# Exploring a minibinder's interface with a HAD hydrolase-like protein

The target is a HAD hydrolase-like protein from Shimazuella alba, or possibly one domain of it. Its binding site combines a largely hydrophobic helical surface with neighboring loops that offer aromatic rings and polar groups.

Target sequence: MRKSGLSLRSSVFENFQDIMDSIHQHRYRLVRGARKLLETVRDQRHPMILYTRGDQQIQENIIHQTKISTFFQKIYITKRKTSSHLQQILDEMNFDPTQSWMIGDEILTDVNHALECGMNVMRVWGYHNYEPAELPASPKIINVLFLNHLMPHFSLLQKETMSIKSNVFRRERRDFP

The starting binder, a 63-residue design built from a helix and a sheet: LIELLILLAYYYKKKFKDKDYGKSYVETDNYQISIVYYKKEKKFKFYVSDKNDKLYEITIYVN

This is the structural model for those sequences.
Amino acid sequence: MRKSGLSLRSSVFENFQDIMDSIHQHRYRLVRGARKLLETVRDQRHPMILYTRGDQQIQENIIHQTKISTFFQKIYITKRKTSSHLQQILDEMNFDPTQSWMIGDEILTDVNHALECGMNVMRVWGYHNYEPAELPASPKIINVLFLNHLMPHFSLLQKETMSIKSNVFRRERRDFP
Amino acid sequence: LIELLILLAYYYKKKFKDKDYGKSYVETDNYQISIVYYKKEKKFKFYVSDKNDKLYEITIYVN
């Protein structure tokens, strides 16, 4: 009994080290479902913007390594996210906020800024979030655990009532050491 | 699965030792795992999705 459990634990230890090594060595990978989501939105012909915070060179390297630049009509890399900057992007792209969607994870920036601009939100909460914060009560928010869980919501919303035209932003996968 | 989560709890307890709250994400061939650490409650909550999108919530208490 314990020898069988020991064998499983030994296999789990070897697998765990491999998992940790893989994360460290493959820093810039898309999370599960990210490419399929991008392909689905592209195939539905919705314009997409990538709006990401970080160092310009690092973010450009991530975008090139993951080969996602062609999905986006425009890419914005900024040191700081603000509601006014998001509004400026919407204006520059001539996007109607009420028909636009923010896809993101951070309540204090992605969610709150999008709502302040009049946008709809698809929030994922299972990834690395830095601060606990209370999710606003709003019918404009679809809140799911992981990115691939958004897929049924695109089909349902599009089929039933509304032209959900655009994903304004997408957050990339973050690997952890 | 449970053995993997125990190992993750051990690893992330050390990584989050200076934090009251910690959150991380790990992806394996079979699972997507959201990891949440609550220092005051001395616990981890794991939110897991398997390959068929079945969801599990598992709590592991730590000292």

All structures and binding outcomes here come from computation, and none from measurement. Each trial mutates the baseline, meaning the best binder so far, and is compared with it.

## The helix and the polar contacts of the sheet

Trial 1. Binder helix residue L4 rests against target I19. What does L4M do?

Prediction: The binder is predicted to hold about as tightly, so the baseline stays. M4 touches target L8 instead, and one flexible hydrophobic contact may simply stand in for another.

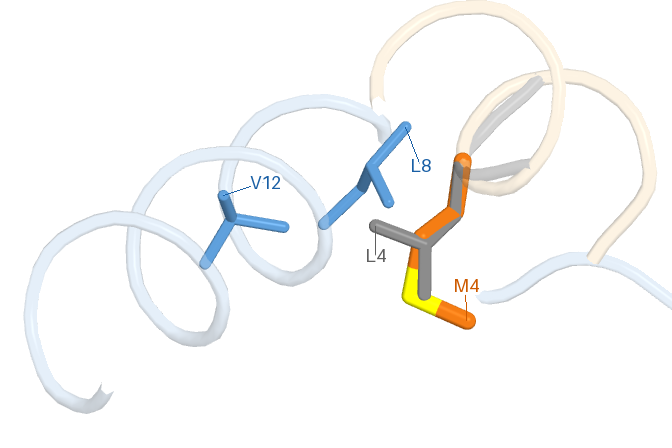
L4M near target L8 and V12, with the old binder laid onto the new pose; in close-ups, old side chains are gray, new ones orange and target residues blue. In every panel, a dashed line is a polar contact in that particular model; the text goes by what most predictions agree on, which may be fewer bonds.

Trial 2. On the binder's second strand, Q32 lies against target R32 and F146 and hydrogen-bonds to target N148. How does Q32R fare?

Prediction: It is predicted to bind far more weakly and is dropped. The arginine keeps those contacts but brings its positive charge close to target R32, so repulsion is the likely cause.

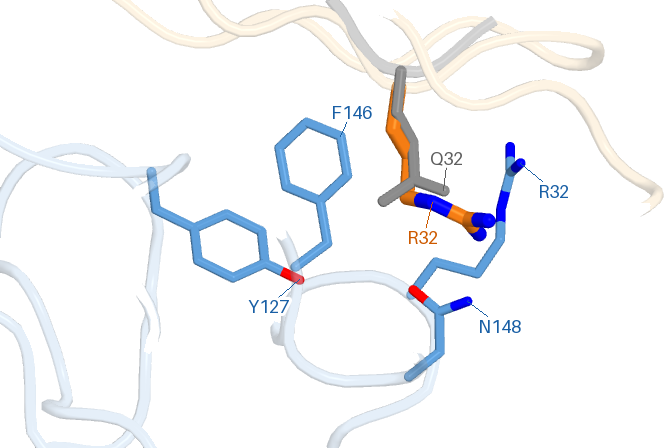
Q32R with target R32, Y127, F146 and N148.

## Across the face of the sheet

Trial 3. Binder Y47, on the third strand, touches target W125 and L145, while binder loop residue K51 has no lasting contact. What follows from Y47R with K51A?

Prediction: Computed binding hardly changes, and the baseline stands. R47 meets the same partners, and A51 remains out of contact. Arginine's long carbon stem may substitute for the ring.

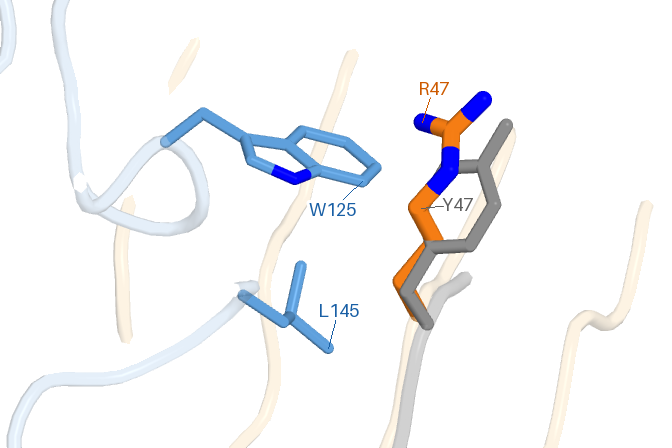
Y47R with target W125 and L145.

Trial 4. On the first strand, binder E27 lies along target R32 and hydrogen-bonds to its backbone. What if E27L is paired with Y47Q, at the position touching target W125 and L145?

Prediction: The pair is predicted to destabilize the complex greatly and is discarded. Q47 keeps its neighbors, but L27 turns to target Y127 without the hydrogen bond, and binder K23 loses its bond to the target W125 backbone. These polar losses may matter, though this trial cannot separate the mutations.

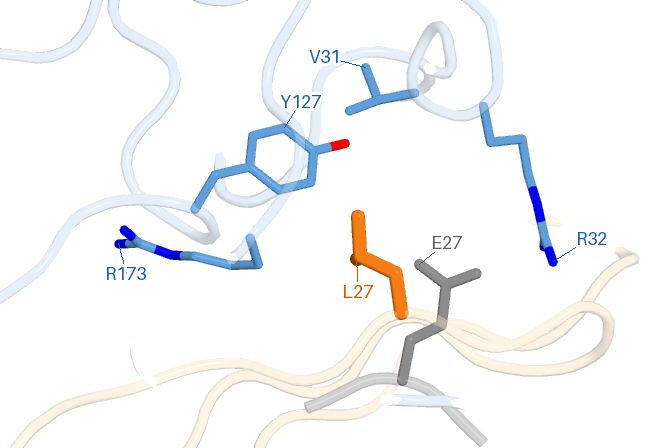
E27L with target V31, R32, Y127 and R173.

Trial 5. Binder S24, on the first strand, only grazes target G126 and F176. How does S24G do alongside Y47I, again opposite target W125 and L145?

Prediction: Modelled binding is about level, leaving the baseline in place. G24 still grazes target G126, and I47 keeps both partners, suggesting that position 47 needs no aromatic ring.

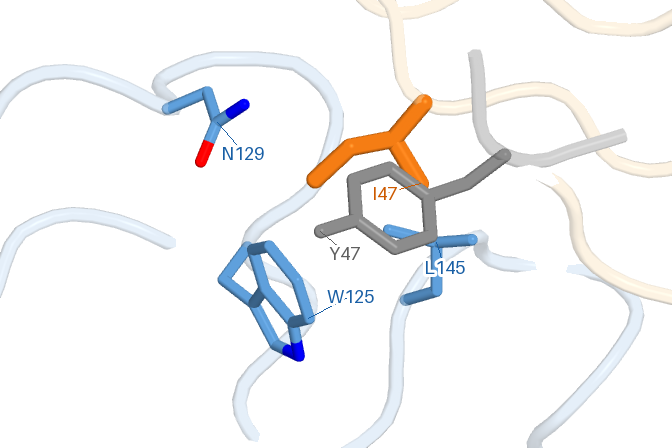
Y47I with target W125, N129 and L145.

Trial 6. On the first strand, binder Y25 sits against target Y127 and F146. Binder T28 touches target I19 and makes a backbone hydrogen bond to target R32. What do Y25R and T28R do together?

Prediction: The design is predicted to bind much more weakly and is set aside. R28 adds hydrogen bonds to the backbone of target D18 and I19, but R25 loses target F146. Poorer aromatic packing or added positive charge could be responsible, and neither mutation is isolated.

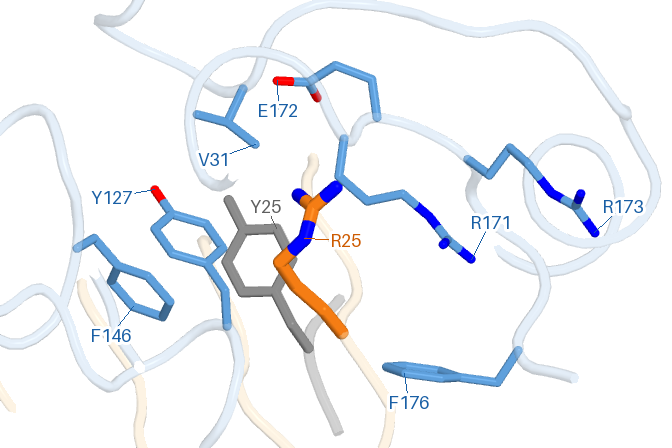
Y25R with target V31, Y127, F146 and nearby residues.

Trial 7. E27Q removes the charge from the binder residue that lies along target R32 and bonds to its backbone. Does that matter?

Prediction: Little difference in binding is predicted, and the baseline is retained. Q27 gives up the packing but keeps the hydrogen bond, so the negative charge appears dispensable.

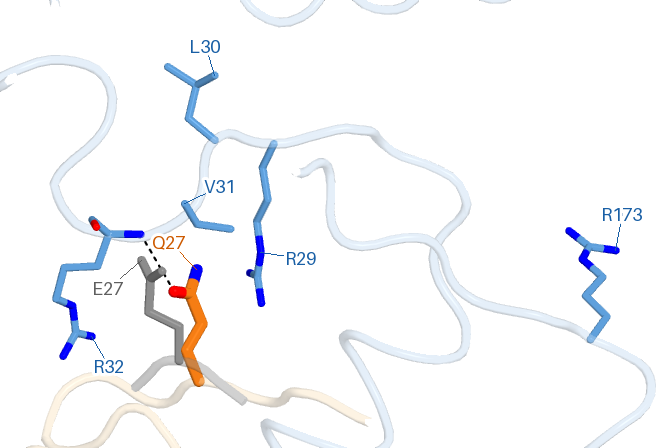
E27Q with target R29, L30, V31, R32 and R173.

Trial 8. Binder V26, on the first strand, touches target I23, and binder D53, on the fourth, hydrogen-bonds to target N148. What happens with V26A and D53A?

Prediction: The complex is predicted to be about as stable, so neither is adopted. A26 meets target I19, while A53 loses the bond and just brushes target H149. New helix contacts with target N15, I19 and I23 may compensate.

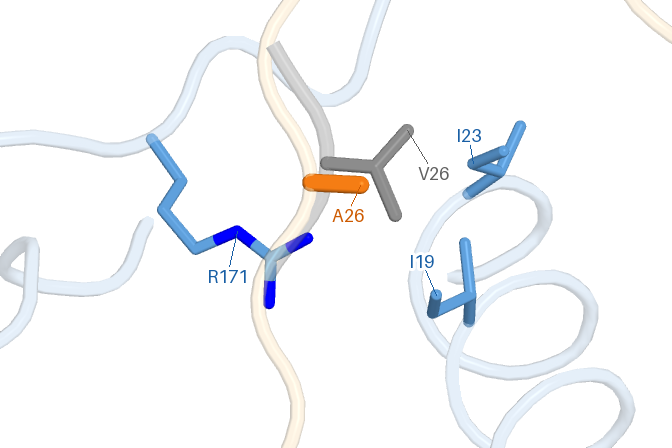
V26A with target I19, I23 and R171.

Trial 9. Binder S34, on the second strand, nestles against target G126 and F146 and hydrogen-bonds to the G126 backbone. What is the effect of S34D?

Prediction: It is predicted to destabilize the complex severely and is rejected. No reliable binding arrangement emerges, so the new contacts are unknown. Aspartate plausibly crowds this spot, buries a charge and cannot donate a hydrogen bond as serine does.

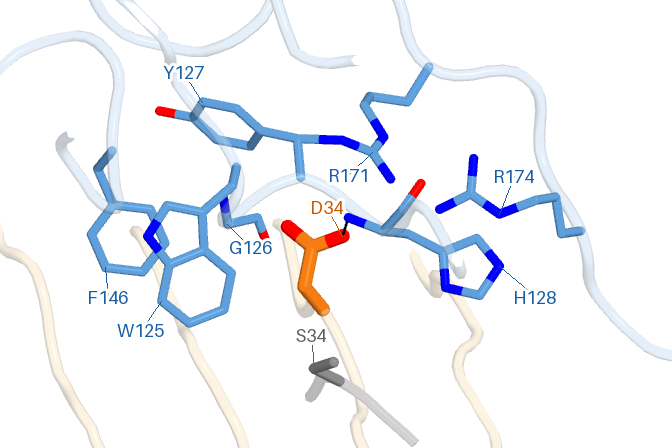
S34D with target W125, G126, Y127, H128, F146 and nearby residues.

## The helix and the first strand

Trial 10. Binder F16, in the helix, makes no sustained contact with the target. What comes of F16W?

Prediction: This design is predicted to bind more tightly and becomes the baseline. W16 has no sustained contact either. Elsewhere, binder L4, L8 and K23 gain contacts with target N15, I19 and H128, respectively, while binder L7 loses target V12. Similar shifts accompany neutral trials, so the contacts do not explain the gain; an effect on the binder's own fold is possible.

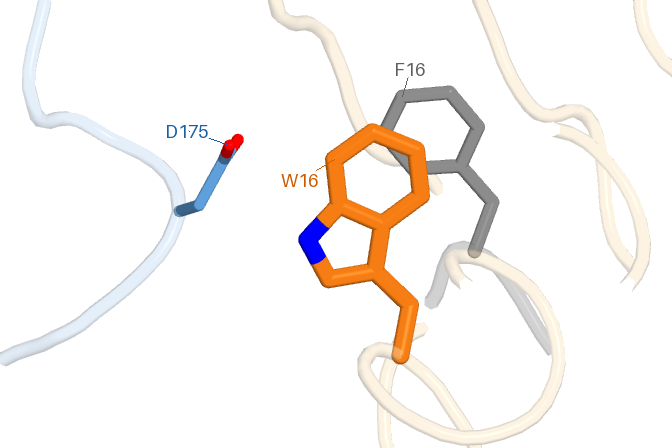
F16W with target D175.

Trial 11. In the baseline carrying W16, binder Y25 touches target V31, Y127 and F146. How does Y25L compare?

Prediction: Much weaker binding is predicted, and tyrosine stays. L25 reaches target Y127 and F146 but loses V31, and some helix contacts disappear. Since the design with R25 also fares poorly, this site probably favors a broad aromatic ring.

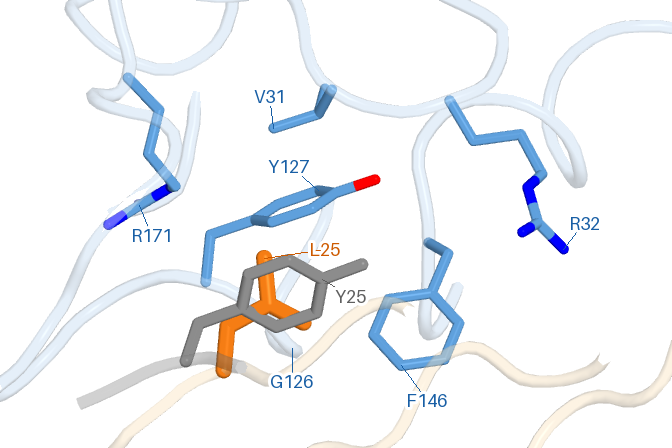
Y25L with target V31, R32, Y127, F146 and nearby residues.

Trial 12. Binder E27 still lies along target R32 and bonds to its backbone. What does E27L do alone?

Prediction: It is predicted to destabilize the complex sharply and is not kept. L27 touches target R32 but cannot make the side-chain hydrogen bond. A bulky nonpolar group may suit this polar edge poorly, which could also account for trial 4.

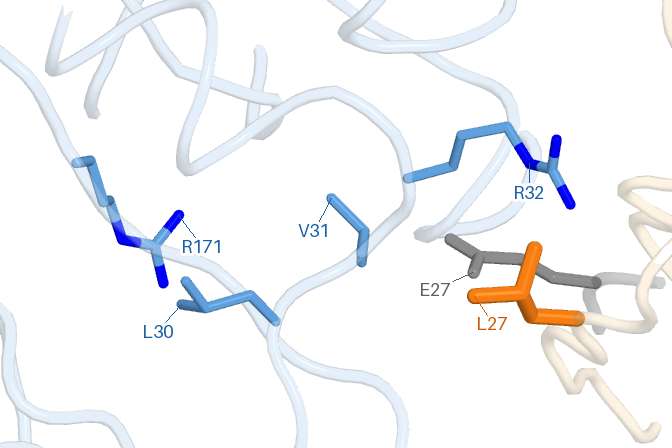
E27L with target L30, V31, R32 and R171.

Trial 13. Binder helix residue E3 touches target V12, and binder L55, on the fourth strand, skims target L145 and H149. What about E3W with L55F?

Prediction: The pair is predicted to bind more weakly, so the baseline holds. F55 settles against target L145, but W3 finds no stable partner. The binder shifts and loses contacts with target N15 and I19, perhaps because of the added bulk at either position.

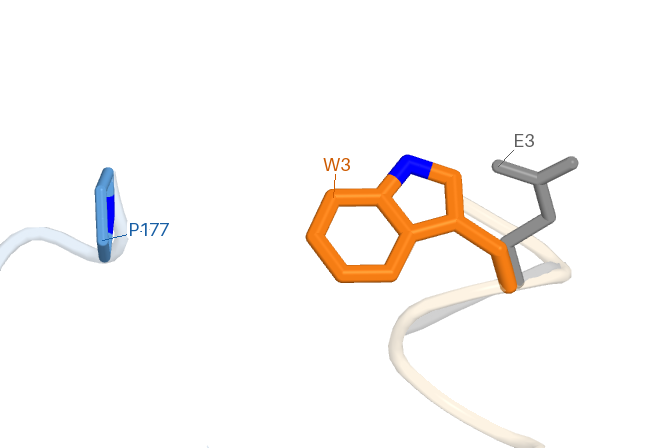
E3W with target P177, the old binder laid onto the new pose.

Trial 14. Binder helix residue Y11 covers target F16, M20 and I23. What results from Y11R combined with E27A, at the position bonded to the target R32 backbone?

Prediction: Computed binding is roughly unchanged, and the baseline remains. The binder repositions, with R11 against target F176 and A27 scarcely reaching target R32. The hydrogen bond at position 27 therefore seems not always necessary; alanine's small size or the altered pose may ease its loss.

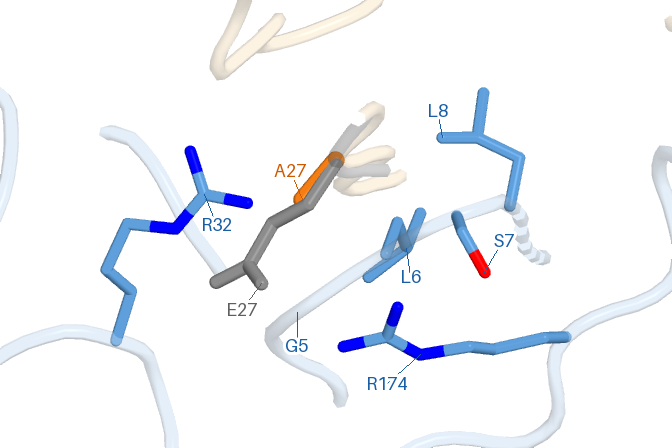
E27A with target R32, R174 and nearby residues, the old binder laid onto the new pose.

Trial 15. E27K reverses the binder's charge beside target R32, and Y47Q replaces the ring touching target W125 and L145. How do they fare together?

Prediction: They are predicted to destabilize the complex and are left behind. Q47 keeps its partners, while K27 touches target R32 without the hydrogen bond. Lysine beside arginine is a plausible liability, but Q47 may contribute.

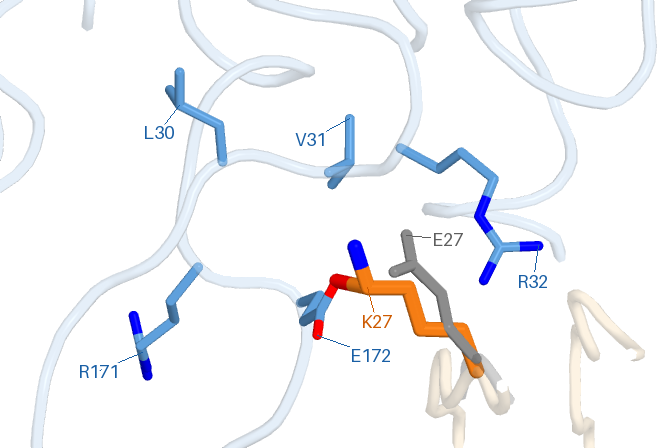
E27K with target L30, V31, R32, R171 and E172.

## Opposite the target's helices and loops

Trial 16. Binder T28 touches target N15 and I19 and bonds through its backbone to target R32. Binder D53 bonds to target N148 and touches target H149. What do T28I and D53E bring?

Prediction: About the same stability is predicted, and neither is carried forward. E53 preserves its contacts. The binder shifts, I28 moves to target I23, and the helix finds new contacts with target M20 and H24, which may offset those lost.

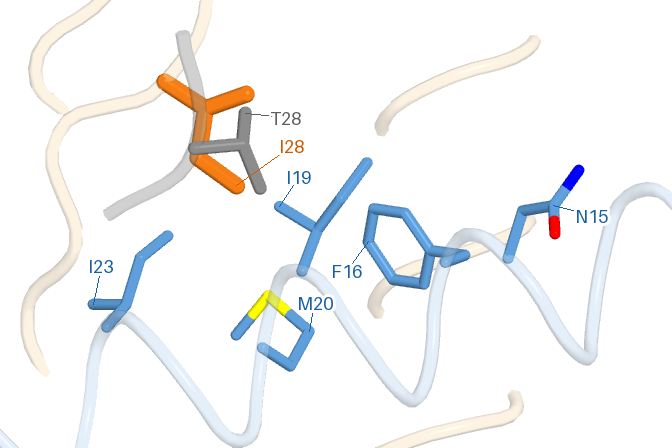
T28I with target N15, F16, I19, M20 and I23.

Trial 17. Y11F removes the hydroxyl from the binder ring covering target F16, M20 and I23. Does binding respond?

Prediction: The design is predicted to bind about equally well, so Y11 stays. F11 keeps the same partners, suggesting that the hydroxyl adds little on this hydrophobic patch.

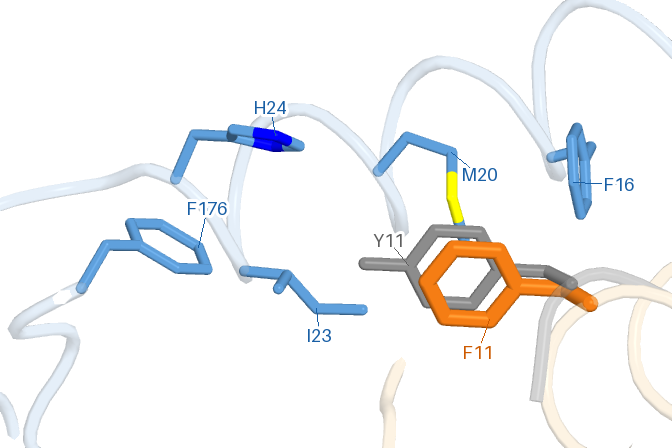
Y11F with target F16, M20, I23, H24 and F176.

Trial 18. On the first strand, binder K23 bonds to the target W125 backbone and touches target G126, H128 and N129. Binder loop residue N30 only brushes target R32. What happens with K23F and N30D?

Prediction: The pair is predicted to stabilize the complex and becomes the baseline. F23 gives up the W125 bond and sits among target H128, Y130 and F176, while D30 hydrogen-bonds to target N15. Binder T28 also gains a bond to target N15, and binder S34 one to target N129. Both aromatic packing and the added bonds may help, but neither mutation can be credited alone.

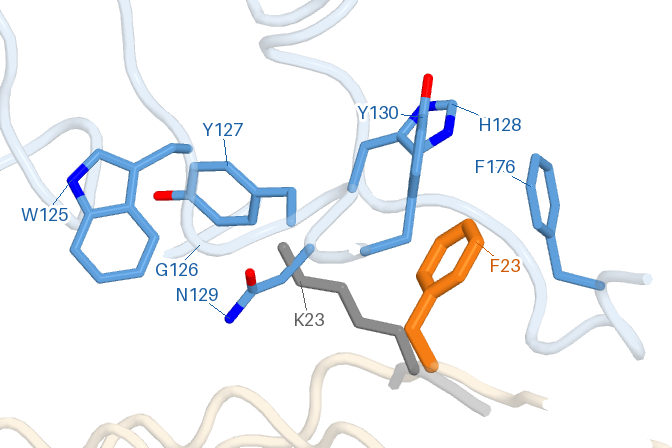
K23F with target H128, Y130, F176 and nearby residues.

## The whole interface

The best design overall carries F16W, K23F and N30D. It is predicted to bind more tightly than the start, with a confidently modelled interface.

Final sequence: LIELLILLAYYYKKKWKDKDYGFSYVETDDYQISIVYYKKEKKFKFYVSDKNDKLYEITIYVN

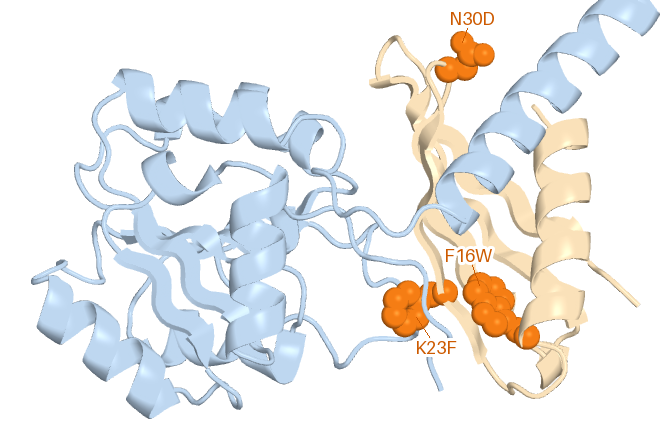
The final complex, with the target pale blue, the binder pale orange and side chains that differ from the start as orange spheres.

The predictions favor an aromatic ring at binder position 25, against target V31, Y127 and F146, and a small hydrogen-bond donor at 34, beside target G126. Near target R32, they favor glutamine at binder position 32 and glutamate or glutamine at 27, although alanine there is tolerated alongside Y11R. They also favor binder F23 among the target's loop rings together with D30 beside target N15, and binder W16 for reasons that remain unclear.

The binder helix covers the hydrophobic patch at target F16, I19, M20 and I23, with tyrosine or phenylalanine serving equally at position 11. Binder positions 4, 26, 47 and 53 appear more forgiving, though the last three are only varied in pairs.

The changes to avoid in the binder, according to these predictions, are arginine at 32, aspartate at 34 and leucine at 25 or 27. The pairs Y25R with T28R, E27K with Y47Q, and E3W with L55F are also disfavored.